An aspartate dominates this site: one acidic side chain on the target, met by several residues of the binder at once. The target is a STAS/SEC14 domain-containing protein from Thermonema, and the binder is a nanobody. No laboratory measurements lie behind what follows; structures and binding outcomes alike are computed predictions.

Target sequence: MQTAFQSEHSCIKIDTGKELIVVEWWGFAPPEEHRQVWHESIDLVKKHKLKRWLIDLQDASLQTVEEIRWTYNEWYPQAIAQVPFPFRVAILPFRNAFGELTLQVQLNKKVPERGLVLPPLRYFQDEEEALQWLFEDIVL

Starting binder sequence: QVQLQESGGGLVQAGGSLRLSCAASGNIDSIRIMGWYRQAPGKEREFVAAITRKERISYADSVKGRFTISRDNAKNTVYLQMNSLKPEDTAVYYCASNYGEYWGQGTQVTVSS

Residues are numbered sequentially along each chain. The aspartate is the target's Asp59, in a loop with Gln58, Ala60 and Ser61. In the starting model, the binder's Arg32 (CDR1) forms a salt bridge with it, while Ile33 (CDR1), Thr52 (CDR2) and Tyr99 (CDR3) pack against it. Charge pairs surround this centre: binder Arg56 with target Glu24, binder Lys64 with target Glu8, and binder Glu101 with target Arg95. Each mutant below is compared with the running best, which at first is the starting binder.

## Mutant 1: positions 55 and 57

Q: Two CDR2 substitutions are made together, Glu55 to Leu and Ile57 to Thr. Would they leave the binder binding the target any differently from the running best?

A: Yes, more strongly, according to the prediction. Position 55 has no steady target contact before or after. Ile57 only grazes the target's Glu8 and Trp26, whereas Thr57 gains a hydrogen bond from its own backbone to Trp26. A smaller, more polar side chain may suit this spot better, though the pair was not separated. Both substitutions are carried forward in the new running best.

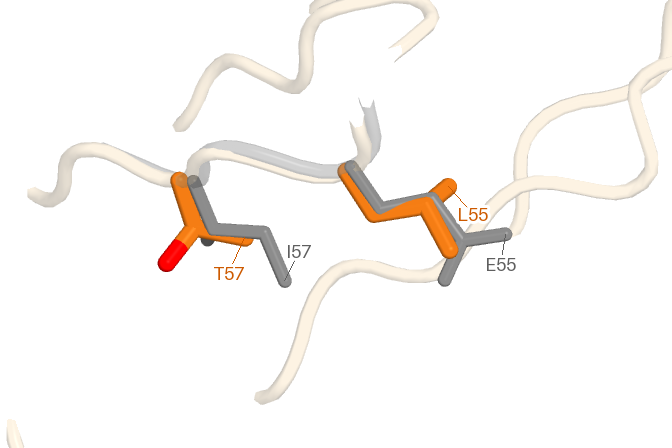
Close-up of Ile57 to Thr and Glu55 to Leu, with the old side chains gray and the new ones orange; no target residue is close enough to be drawn. Here and below, any dashes link polar atoms that lie close in one sampled model; the description keeps to bonds found in a majority of the models.

## Mutant 2: positions 56 and 99

Q: Arg56 to Lys in CDR2 is combined with Tyr99 to His in CDR3. Does this pair give the binder better affinity for the target than the running best has?

A: No, far poorer affinity is predicted. In the running best, Arg56 pairs with the target's Glu24 and packs on Trp26, despite the like charge of Lys13 nearby. Tyr99 uses its side chain to hydrogen-bond the backbone of target Gly27 and Asp59, and packs on Ala60 and Ser61. The mutant has no reliable modelled pose, so its new contacts are unknown. Lysine keeps the positive charge and histidine an aromatic ring, but both are smaller than what they replace, which may cost packing. The running best stands.

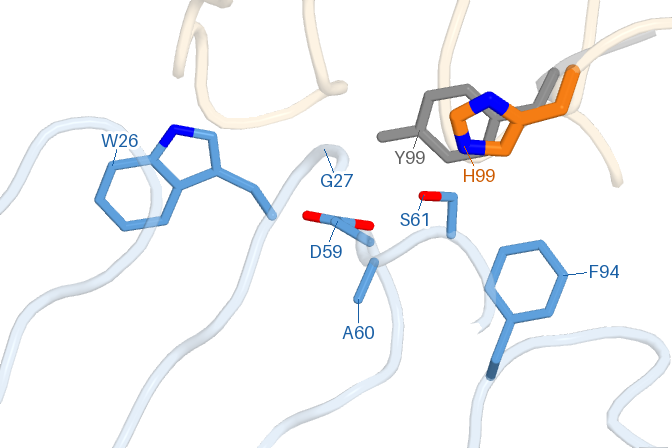
Close-up of Tyr99 to His, the variant laid onto the earlier design's pose, with target residues Trp26, Gly27, Asp59, Ala60, Ser61 and Phe94.

## Mutant 3: positions 30 and 52

Q: Ser30 to Asn in CDR1 is joined by Thr52 to Phe in CDR2. We would like to know, if possible, whether this variant should be considered a downgrade from the running best.

A: Yes, a large downgrade, as predicted. Ser30 hydrogen-bonds target Arg95 through its backbone, and Thr52 packs on target Asp59. No trustworthy placement emerges for either replacement. Phenylalanine is much bulkier than threonine and may crowd the aspartate, but the asparagine could also contribute. The running best is unchanged.

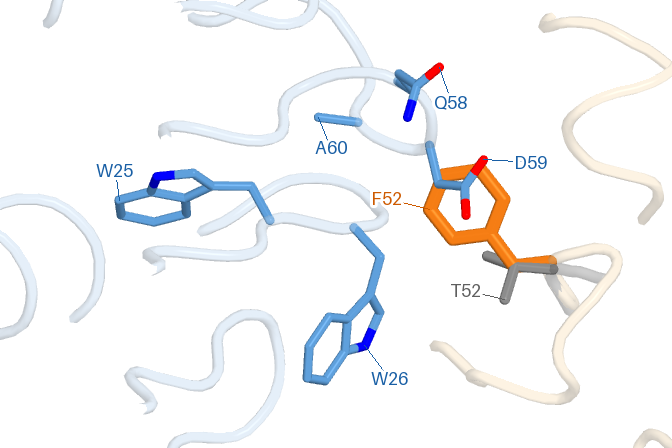
Close-up of Thr52 to Phe, the variant laid onto the earlier design's pose, with target residues Trp25, Trp26, Gln58, Asp59 and Ala60.

## Mutant 4: positions 56 and 58

Q: The CDR2 substitutions here are Arg56 to Leu and Ser58 to Thr. If they were the only difference from the running best, would binding remain the same?

A: No, it would decrease greatly, the prediction says. Arg56 supplies the salt bridge to target Glu24 and the packing on Trp26; Ser58 makes only light contact with target His9 and Gly27. Leucine carries no charge, so it cannot replace that salt bridge, a likely part of the loss. It also removes the like charge near target Lys13, yet no net benefit appears. The mutant is not kept.

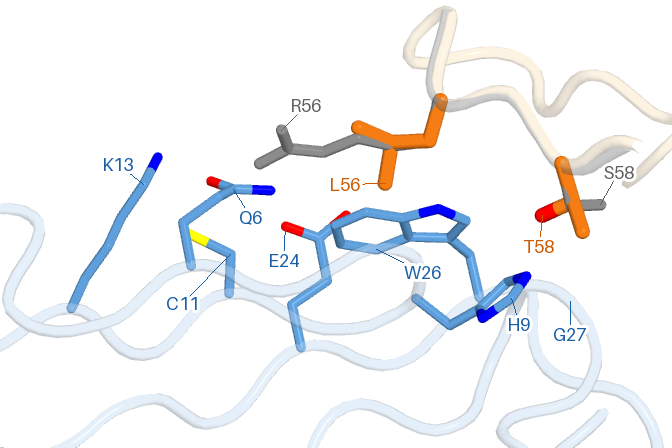
Close-up of Arg56 to Leu and Ser58 to Thr, the variant laid onto the earlier design's pose, with target residues Gln6, His9, Cys11, Lys13, Glu24, Trp26 and Gly27.

## Mutant 5: positions 32 and 99

Q: Arg32 to Glu in CDR1 comes with Tyr99 to Thr in CDR3. Would this leave the binder binding the target any differently from the running best?

A: Yes, much more weakly, by prediction. Arg32 pairs with target Asp59 and packs on Gln58 and Arg95. Glutamate reverses the charge, so repulsion from Asp59 is a plausible cause. Threonine also lacks the ring with which Tyr99 covers Ala60 and Ser61. The model gives no dependable pose to show which matters more, and the running best stays.

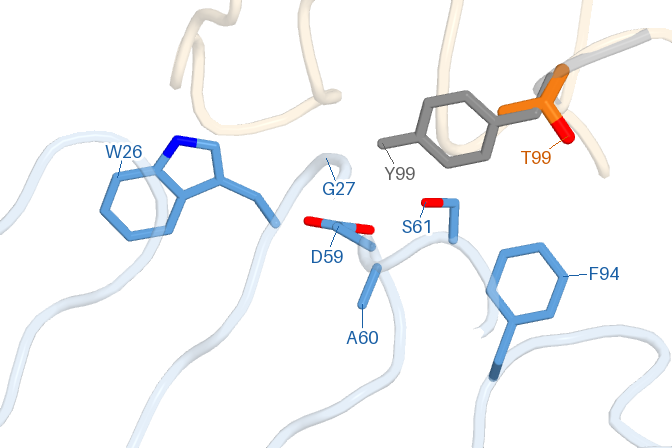
Close-up of Tyr99 to Thr, the variant laid onto the earlier design's pose, with target residues Trp26, Gly27, Asp59, Ala60, Ser61 and Phe94.

## Mutant 6: positions 56 and 58

Q: Arg56 to Phe and Ser58 to Gly, both in CDR2, are tried together. Does the pair give this binder better affinity for the target than the running best has?

A: No, much poorer affinity is expected. Phenylalanine could in principle stack near target Trp26, but it has no charge to offer Glu24, and that may be what counts. Ser58 touches His9 and Gly27 only lightly, and glycine removes its side chain altogether. The modelled pose is too uncertain to divide the blame. The running best is retained.

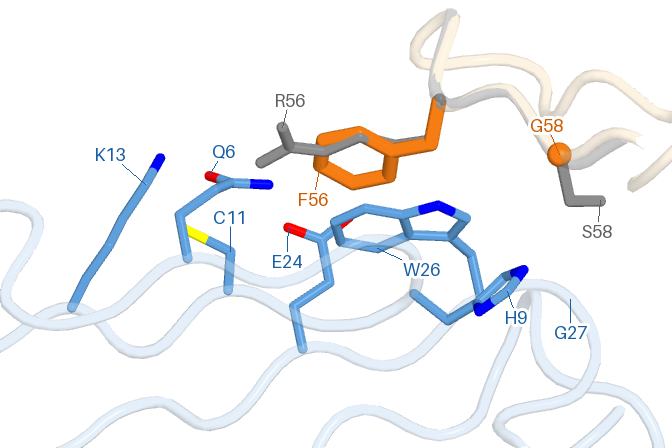
Close-up of Arg56 to Phe and Ser58 to Gly, the variant laid onto the earlier design's pose, with target residues Gln6, His9, Cys11, Lys13, Glu24, Trp26 and Gly27.

## Mutant 7: positions 32 and 56

Q: Arg32 to Asn in CDR1 is paired with Arg56 to Met in CDR2. We would like to know, if possible, whether this variant should be considered a downgrade from the running best.

A: Yes, a severe downgrade, in the computed ranking. Two arginines go at once: Arg32, which pairs with target Asp59, and Arg56, which pairs with target Glu24. Asparagine is polar and methionine long, but neither is charged, so losing both salt bridges is the likely trouble. Their new positions cannot be modelled with confidence. Nothing is carried forward.

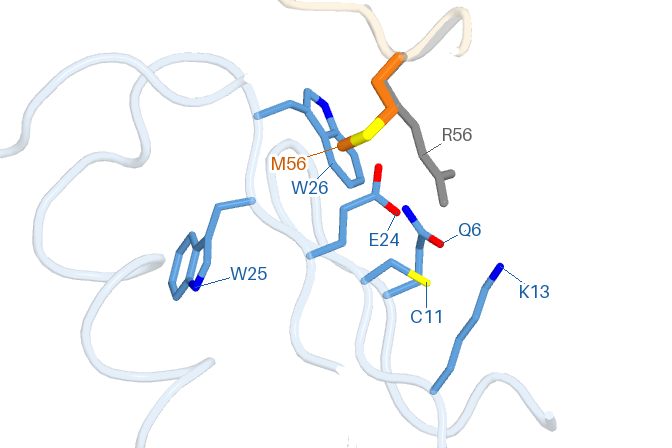
Close-up of Arg56 to Met, the variant laid onto the earlier design's pose, with target residues Gln6, Cys11, Lys13, Glu24, Trp25 and Trp26.

## Mutant 8: positions 30 and 32

Q: Two CDR1 substitutions, Ser30 to Gln and Arg32 to Phe, are made together. If they were the only difference from the running best, would binding remain the same?

A: No, it would fall sharply, according to the prediction. Ser30 reaches target Arg95 through its backbone, so its side chain is not the group making that bond. Arg32 pairs with target Asp59. Phenylalanine is large enough to pack but cannot neutralize an aspartate, which probably hurts. How far glutamine adds to the loss is unclear. The running best holds.

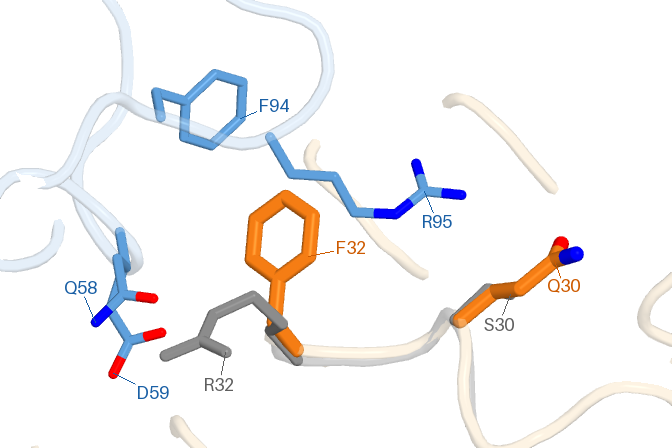
Close-up of Arg32 to Phe and Ser30 to Gln, the variant laid onto the earlier design's pose, with target residues Gln58, Asp59, Phe94 and Arg95.

## Mutant 9: positions 52 and 54

Q: In CDR2, Thr52 to His is combined with Lys54 to His. Would this leave the binder binding the target any differently from the running best?

A: Yes, far more weakly, the model predicts. Thr52 packs on target Asp59, and Lys54 lies at the edge of target Glu24 and Asp56 with only slight contact. Histidine is bulkier than threonine, and it is less reliably positive than lysine beside those two acids. Either change could matter; no clear pose distinguishes them. The mutant is set aside.

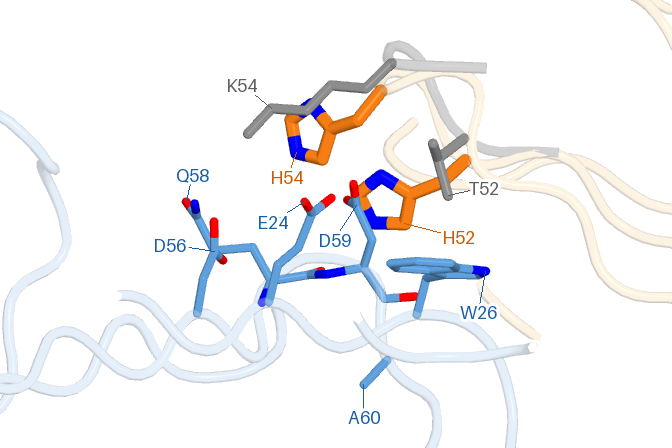
Close-up of Lys54 to His and Thr52 to His, the variant laid onto the earlier design's pose, with target residues Glu24, Trp26, Asp56, Gln58, Asp59 and Ala60.

## Mutant 10: positions 30 and 98

Q: Ser30 to Thr in CDR1 accompanies Asn98 to Leu in CDR3. Does the pair give this binder better affinity for the target than the running best has?

A: No, considerably poorer affinity is predicted. Both residues meet the target's Arg95: Ser30 by a backbone hydrogen bond, Asn98 by a light touch. Leucine swaps a polar side chain for a greasy one near that charged residue, which may be unfavorable. Still, these modest contacts do not fully explain so large a drop. The running best remains.

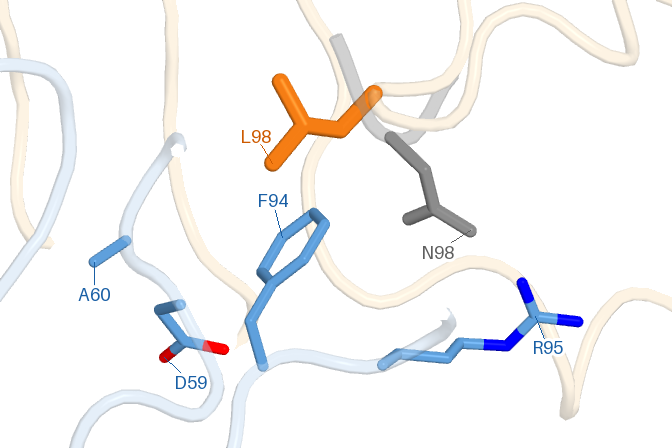
Close-up of Asn98 to Leu, the variant laid onto the earlier design's pose, with target residues Asp59, Ala60, Phe94 and Arg95.

## Mutant 11: positions 58 and 99

Q: Arginine enters twice, as Ser58 to Arg in CDR2 and Tyr99 to Arg in CDR3. We would like to know, if possible, whether this variant should be considered a downgrade from the running best.

A: Yes, a marked downgrade, as computed. Tyr99 contributes side-chain hydrogen bonds to the backbone of target Gly27 and Asp59, plus packing on Ala60 and Ser61. Arginine is long and polar but has no aromatic ring, so it may not fill the same place. At position 58, it is also far larger than serine. No firm pose separates the two effects, and the running best is kept.

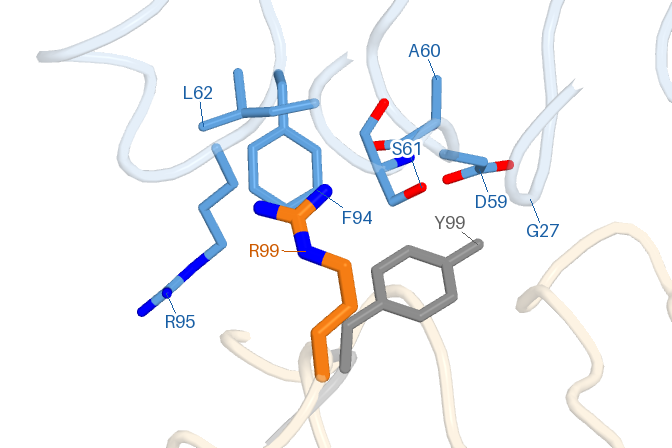
Close-up of Tyr99 to Arg, the variant laid onto the earlier design's pose, with target residues Gly27, Asp59, Ala60, Ser61, Leu62, Phe94 and Arg95.

## Mutant 12: positions 30 and 56

Q: Ser30 to Arg in CDR1 is made with Arg56 to Trp in CDR2. If this were the only difference from the running best, would binding remain the same?

A: No, it would drop steeply, by prediction. Tryptophan is broad and aromatic, but without a positive charge it cannot keep the salt bridge to target Glu24. Meanwhile, Arg30 brings a positive charge to a position that sits by the target's own Arg95. Both are plausible penalties, though the replacements' positions stay unresolved. The mutant is not adopted.

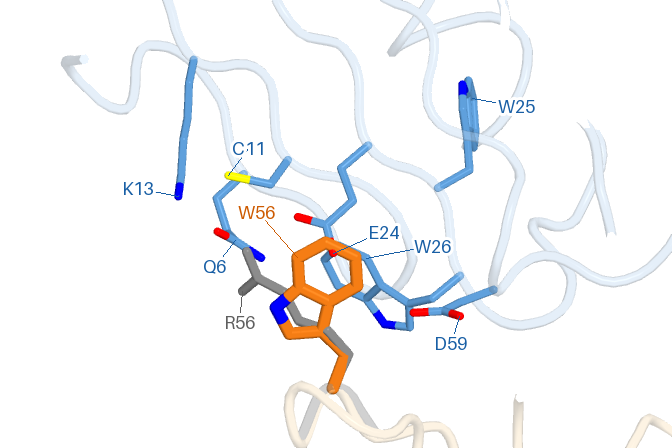
Close-up of Arg56 to Trp, the variant laid onto the earlier design's pose, with target residues Gln6, Cys11, Lys13, Glu24, Trp25, Trp26 and Asp59.

## Mutant 13: positions 52 and 58

Q: Thr52 to Val and Ser58 to Leu both fall in CDR2. Would they leave the binder binding the target any differently from the running best?

A: Yes, far less strongly, in the prediction. Valine is close to threonine in size but lacks its hydroxyl, so polarity beside target Asp59 may matter. Leucine is bigger and greasier than Ser58, which lightly touches His9 and Gly27. The listed contacts do not explain the size of the loss or assign it to one substitution. The running best carries on.

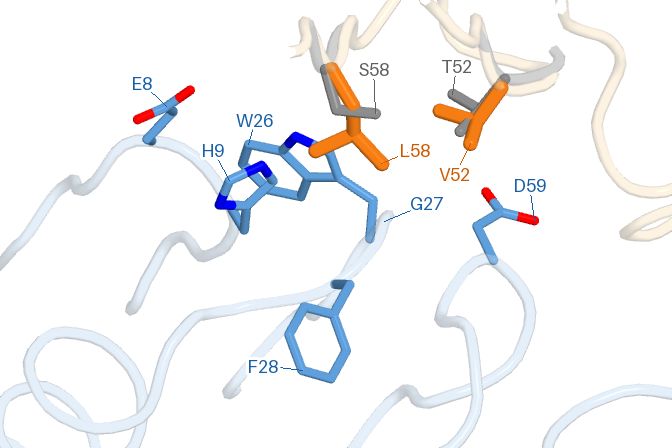
Close-up of Ser58 to Leu and Thr52 to Val, the variant laid onto the earlier design's pose, with target residues Glu8, His9, Trp26, Gly27, Phe28 and Asp59.

## Mutant 14: positions 32 and 101

Q: Arg32 to Ala in CDR1 is coupled with Glu101 to Thr in CDR3. Does the pair give this binder better affinity for the target than the running best has?

A: No, greatly reduced affinity is predicted. Arg32 pairs with target Asp59, and Glu101 with target Arg95. Alanine and threonine are both uncharged, so neither salt bridge can survive, and that is the likeliest reason for the fall. Which loss costs more is not shown. The running best is unaltered.

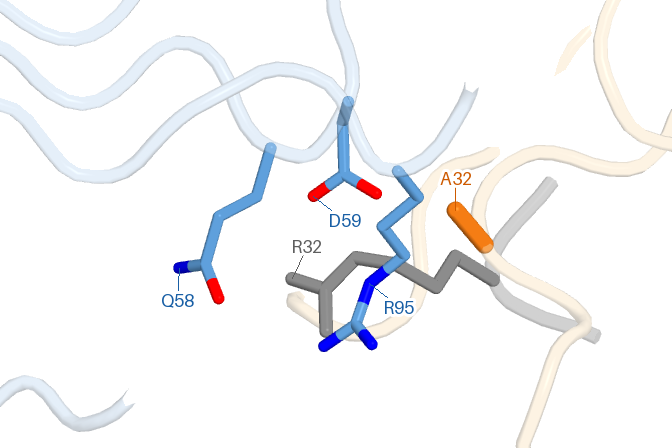
Close-up of Arg32 to Ala, with target residues Gln58, Asp59 and Arg95.

## Mutant 15: positions 30 and 56

Q: Ser30 to Ile in CDR1 is added alongside Arg56 to Gln in CDR2. We would like to know, if possible, whether this variant should be considered a downgrade from the running best.

A: Yes, a heavy downgrade, the prediction indicates. Glutamine is polar and fairly long, but it is neutral, so the salt bridge to target Glu24 is lost; that probably weakens the interface. Isoleucine puts a bulky, nonpolar side chain where small Ser30 meets target Arg95 through its backbone. Its share is unknown, as no convincing pose is found. The mutant is dropped.

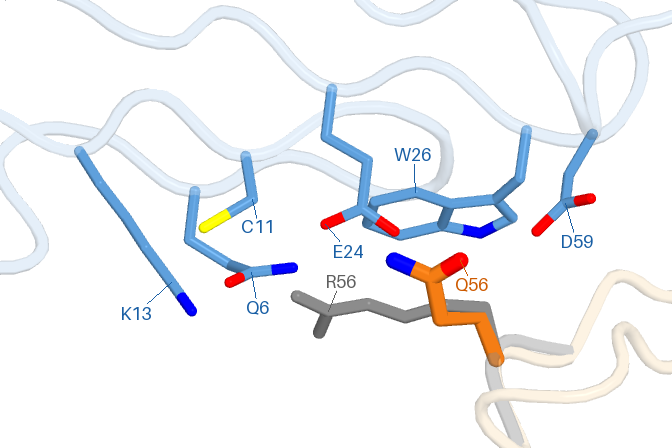
Close-up of Arg56 to Gln, the variant laid onto the earlier design's pose, with target residues Gln6, Cys11, Lys13, Glu24, Trp26 and Asp59.

## Mutant 16: positions 32 and 33

Q: Neighboring CDR1 residues change together, Arg32 to Tyr and Ile33 to Thr. If this were the only difference from the running best, would binding remain the same?

A: No, it would decrease by a wide margin, as modelled. Tyrosine can pack and hydrogen-bond, but it lacks the positive charge that Arg32 sets against target Asp59. Ile33 also packs on Asp59, and threonine is smaller and more polar. The missing charge is a reasonable suspect, but the substitutions were not tested apart. The running best stays in place.

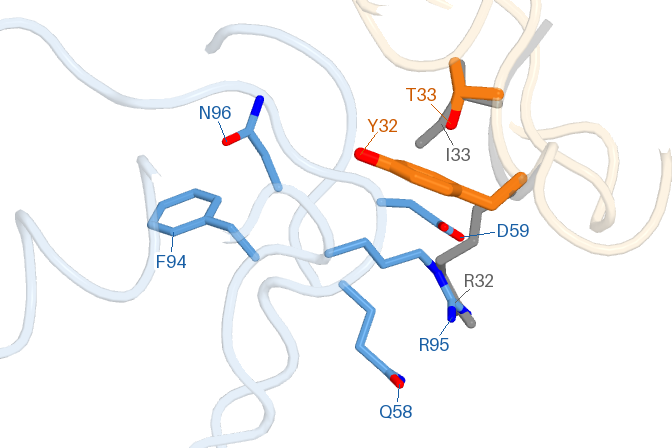
Close-up of Arg32 to Tyr and Ile33 to Thr, with target residues Gln58, Asp59, Phe94, Arg95 and Asn96.

## Mutant 17: positions 33 and 59

Q: Ile33 to Val in CDR1 is combined with Tyr59 to Lys in CDR2. Would this leave the binder binding the target any differently from the running best?

A: Yes, more strongly, is the prediction. Val33 still packs on target Asp59, keeping a nonpolar side chain of slightly smaller size. Binder residue 59 touches target Glu8 only lightly both before and after, but lysine places a positive charge near that acid, which may help. The contacts barely change, so the gain is not fully explained or assigned to either substitution. Both are carried forward.

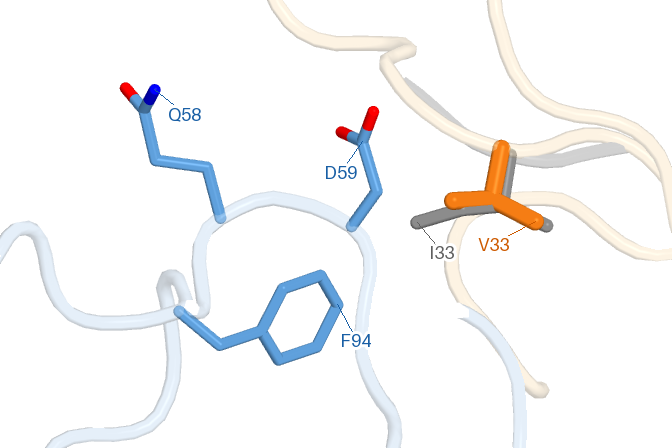
Close-up of Ile33 to Val, with target residues Gln58, Asp59 and Phe94.

## What this target wants from a binder

The last mutant is the overall best. It carries Ile33 to Val, Glu55 to Leu, Ile57 to Thr and Tyr59 to Lys, and is predicted to bind far better than the start, with moderate confidence in its modelled interface.

Final binder sequence: QVQLQESGGGLVQAGGSLRLSCAASGNIDSIRVMGWYRQAPGKEREFVAAITRKLRTSKADSVKGRFTISRDNAKNTVYLQMNSLKPEDTAVYYCASNYGEYWGQGTQVTVSS

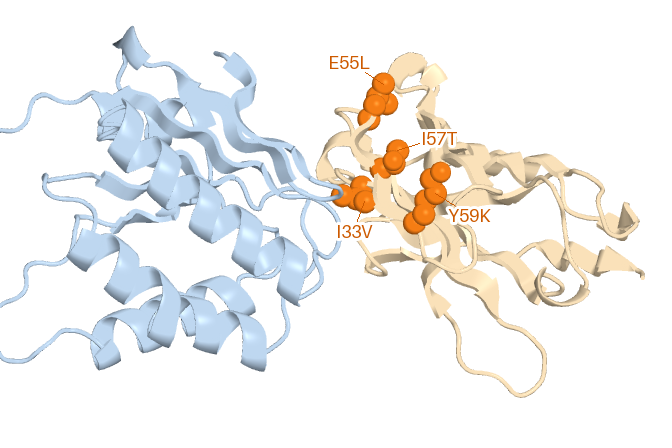
The whole final complex, with the target pale blue, the binder pale orange, and the side chains that differ from the start shown as orange spheres.

The predictions favor a binder that answers this target's charges. Arginine at 32 faces Asp59 and arginine at 56 faces Glu24; every uncharged replacement tried at either position came with a large predicted loss. Lysine at 56 fared no better, though Tyr99 changed with it, so charge alone may not be enough. Glu101 suits target Arg95, and Lys64 suits target Glu8. In the final model, Lys54 also pairs with target Asp56.

Around Asp59, the predictions favor tyrosine at 99, threonine at 52 and a small nonpolar residue at 33. Histidine, threonine and arginine all accompanied losses at 99, as did phenylalanine, histidine and valine at 52. Serine is best left at 30 and 58, although its contacts there do not explain why. Threonine at 57 and lysine at 59 belong to the improved pairs, so their individual worth is still open.

What to avoid, then, is giving up or reversing a paired charge, or trading Tyr99 for a side chain that cannot both pack and hydrogen-bond as it does. Because every mutant changed two positions, these are leanings for single residues, not proofs.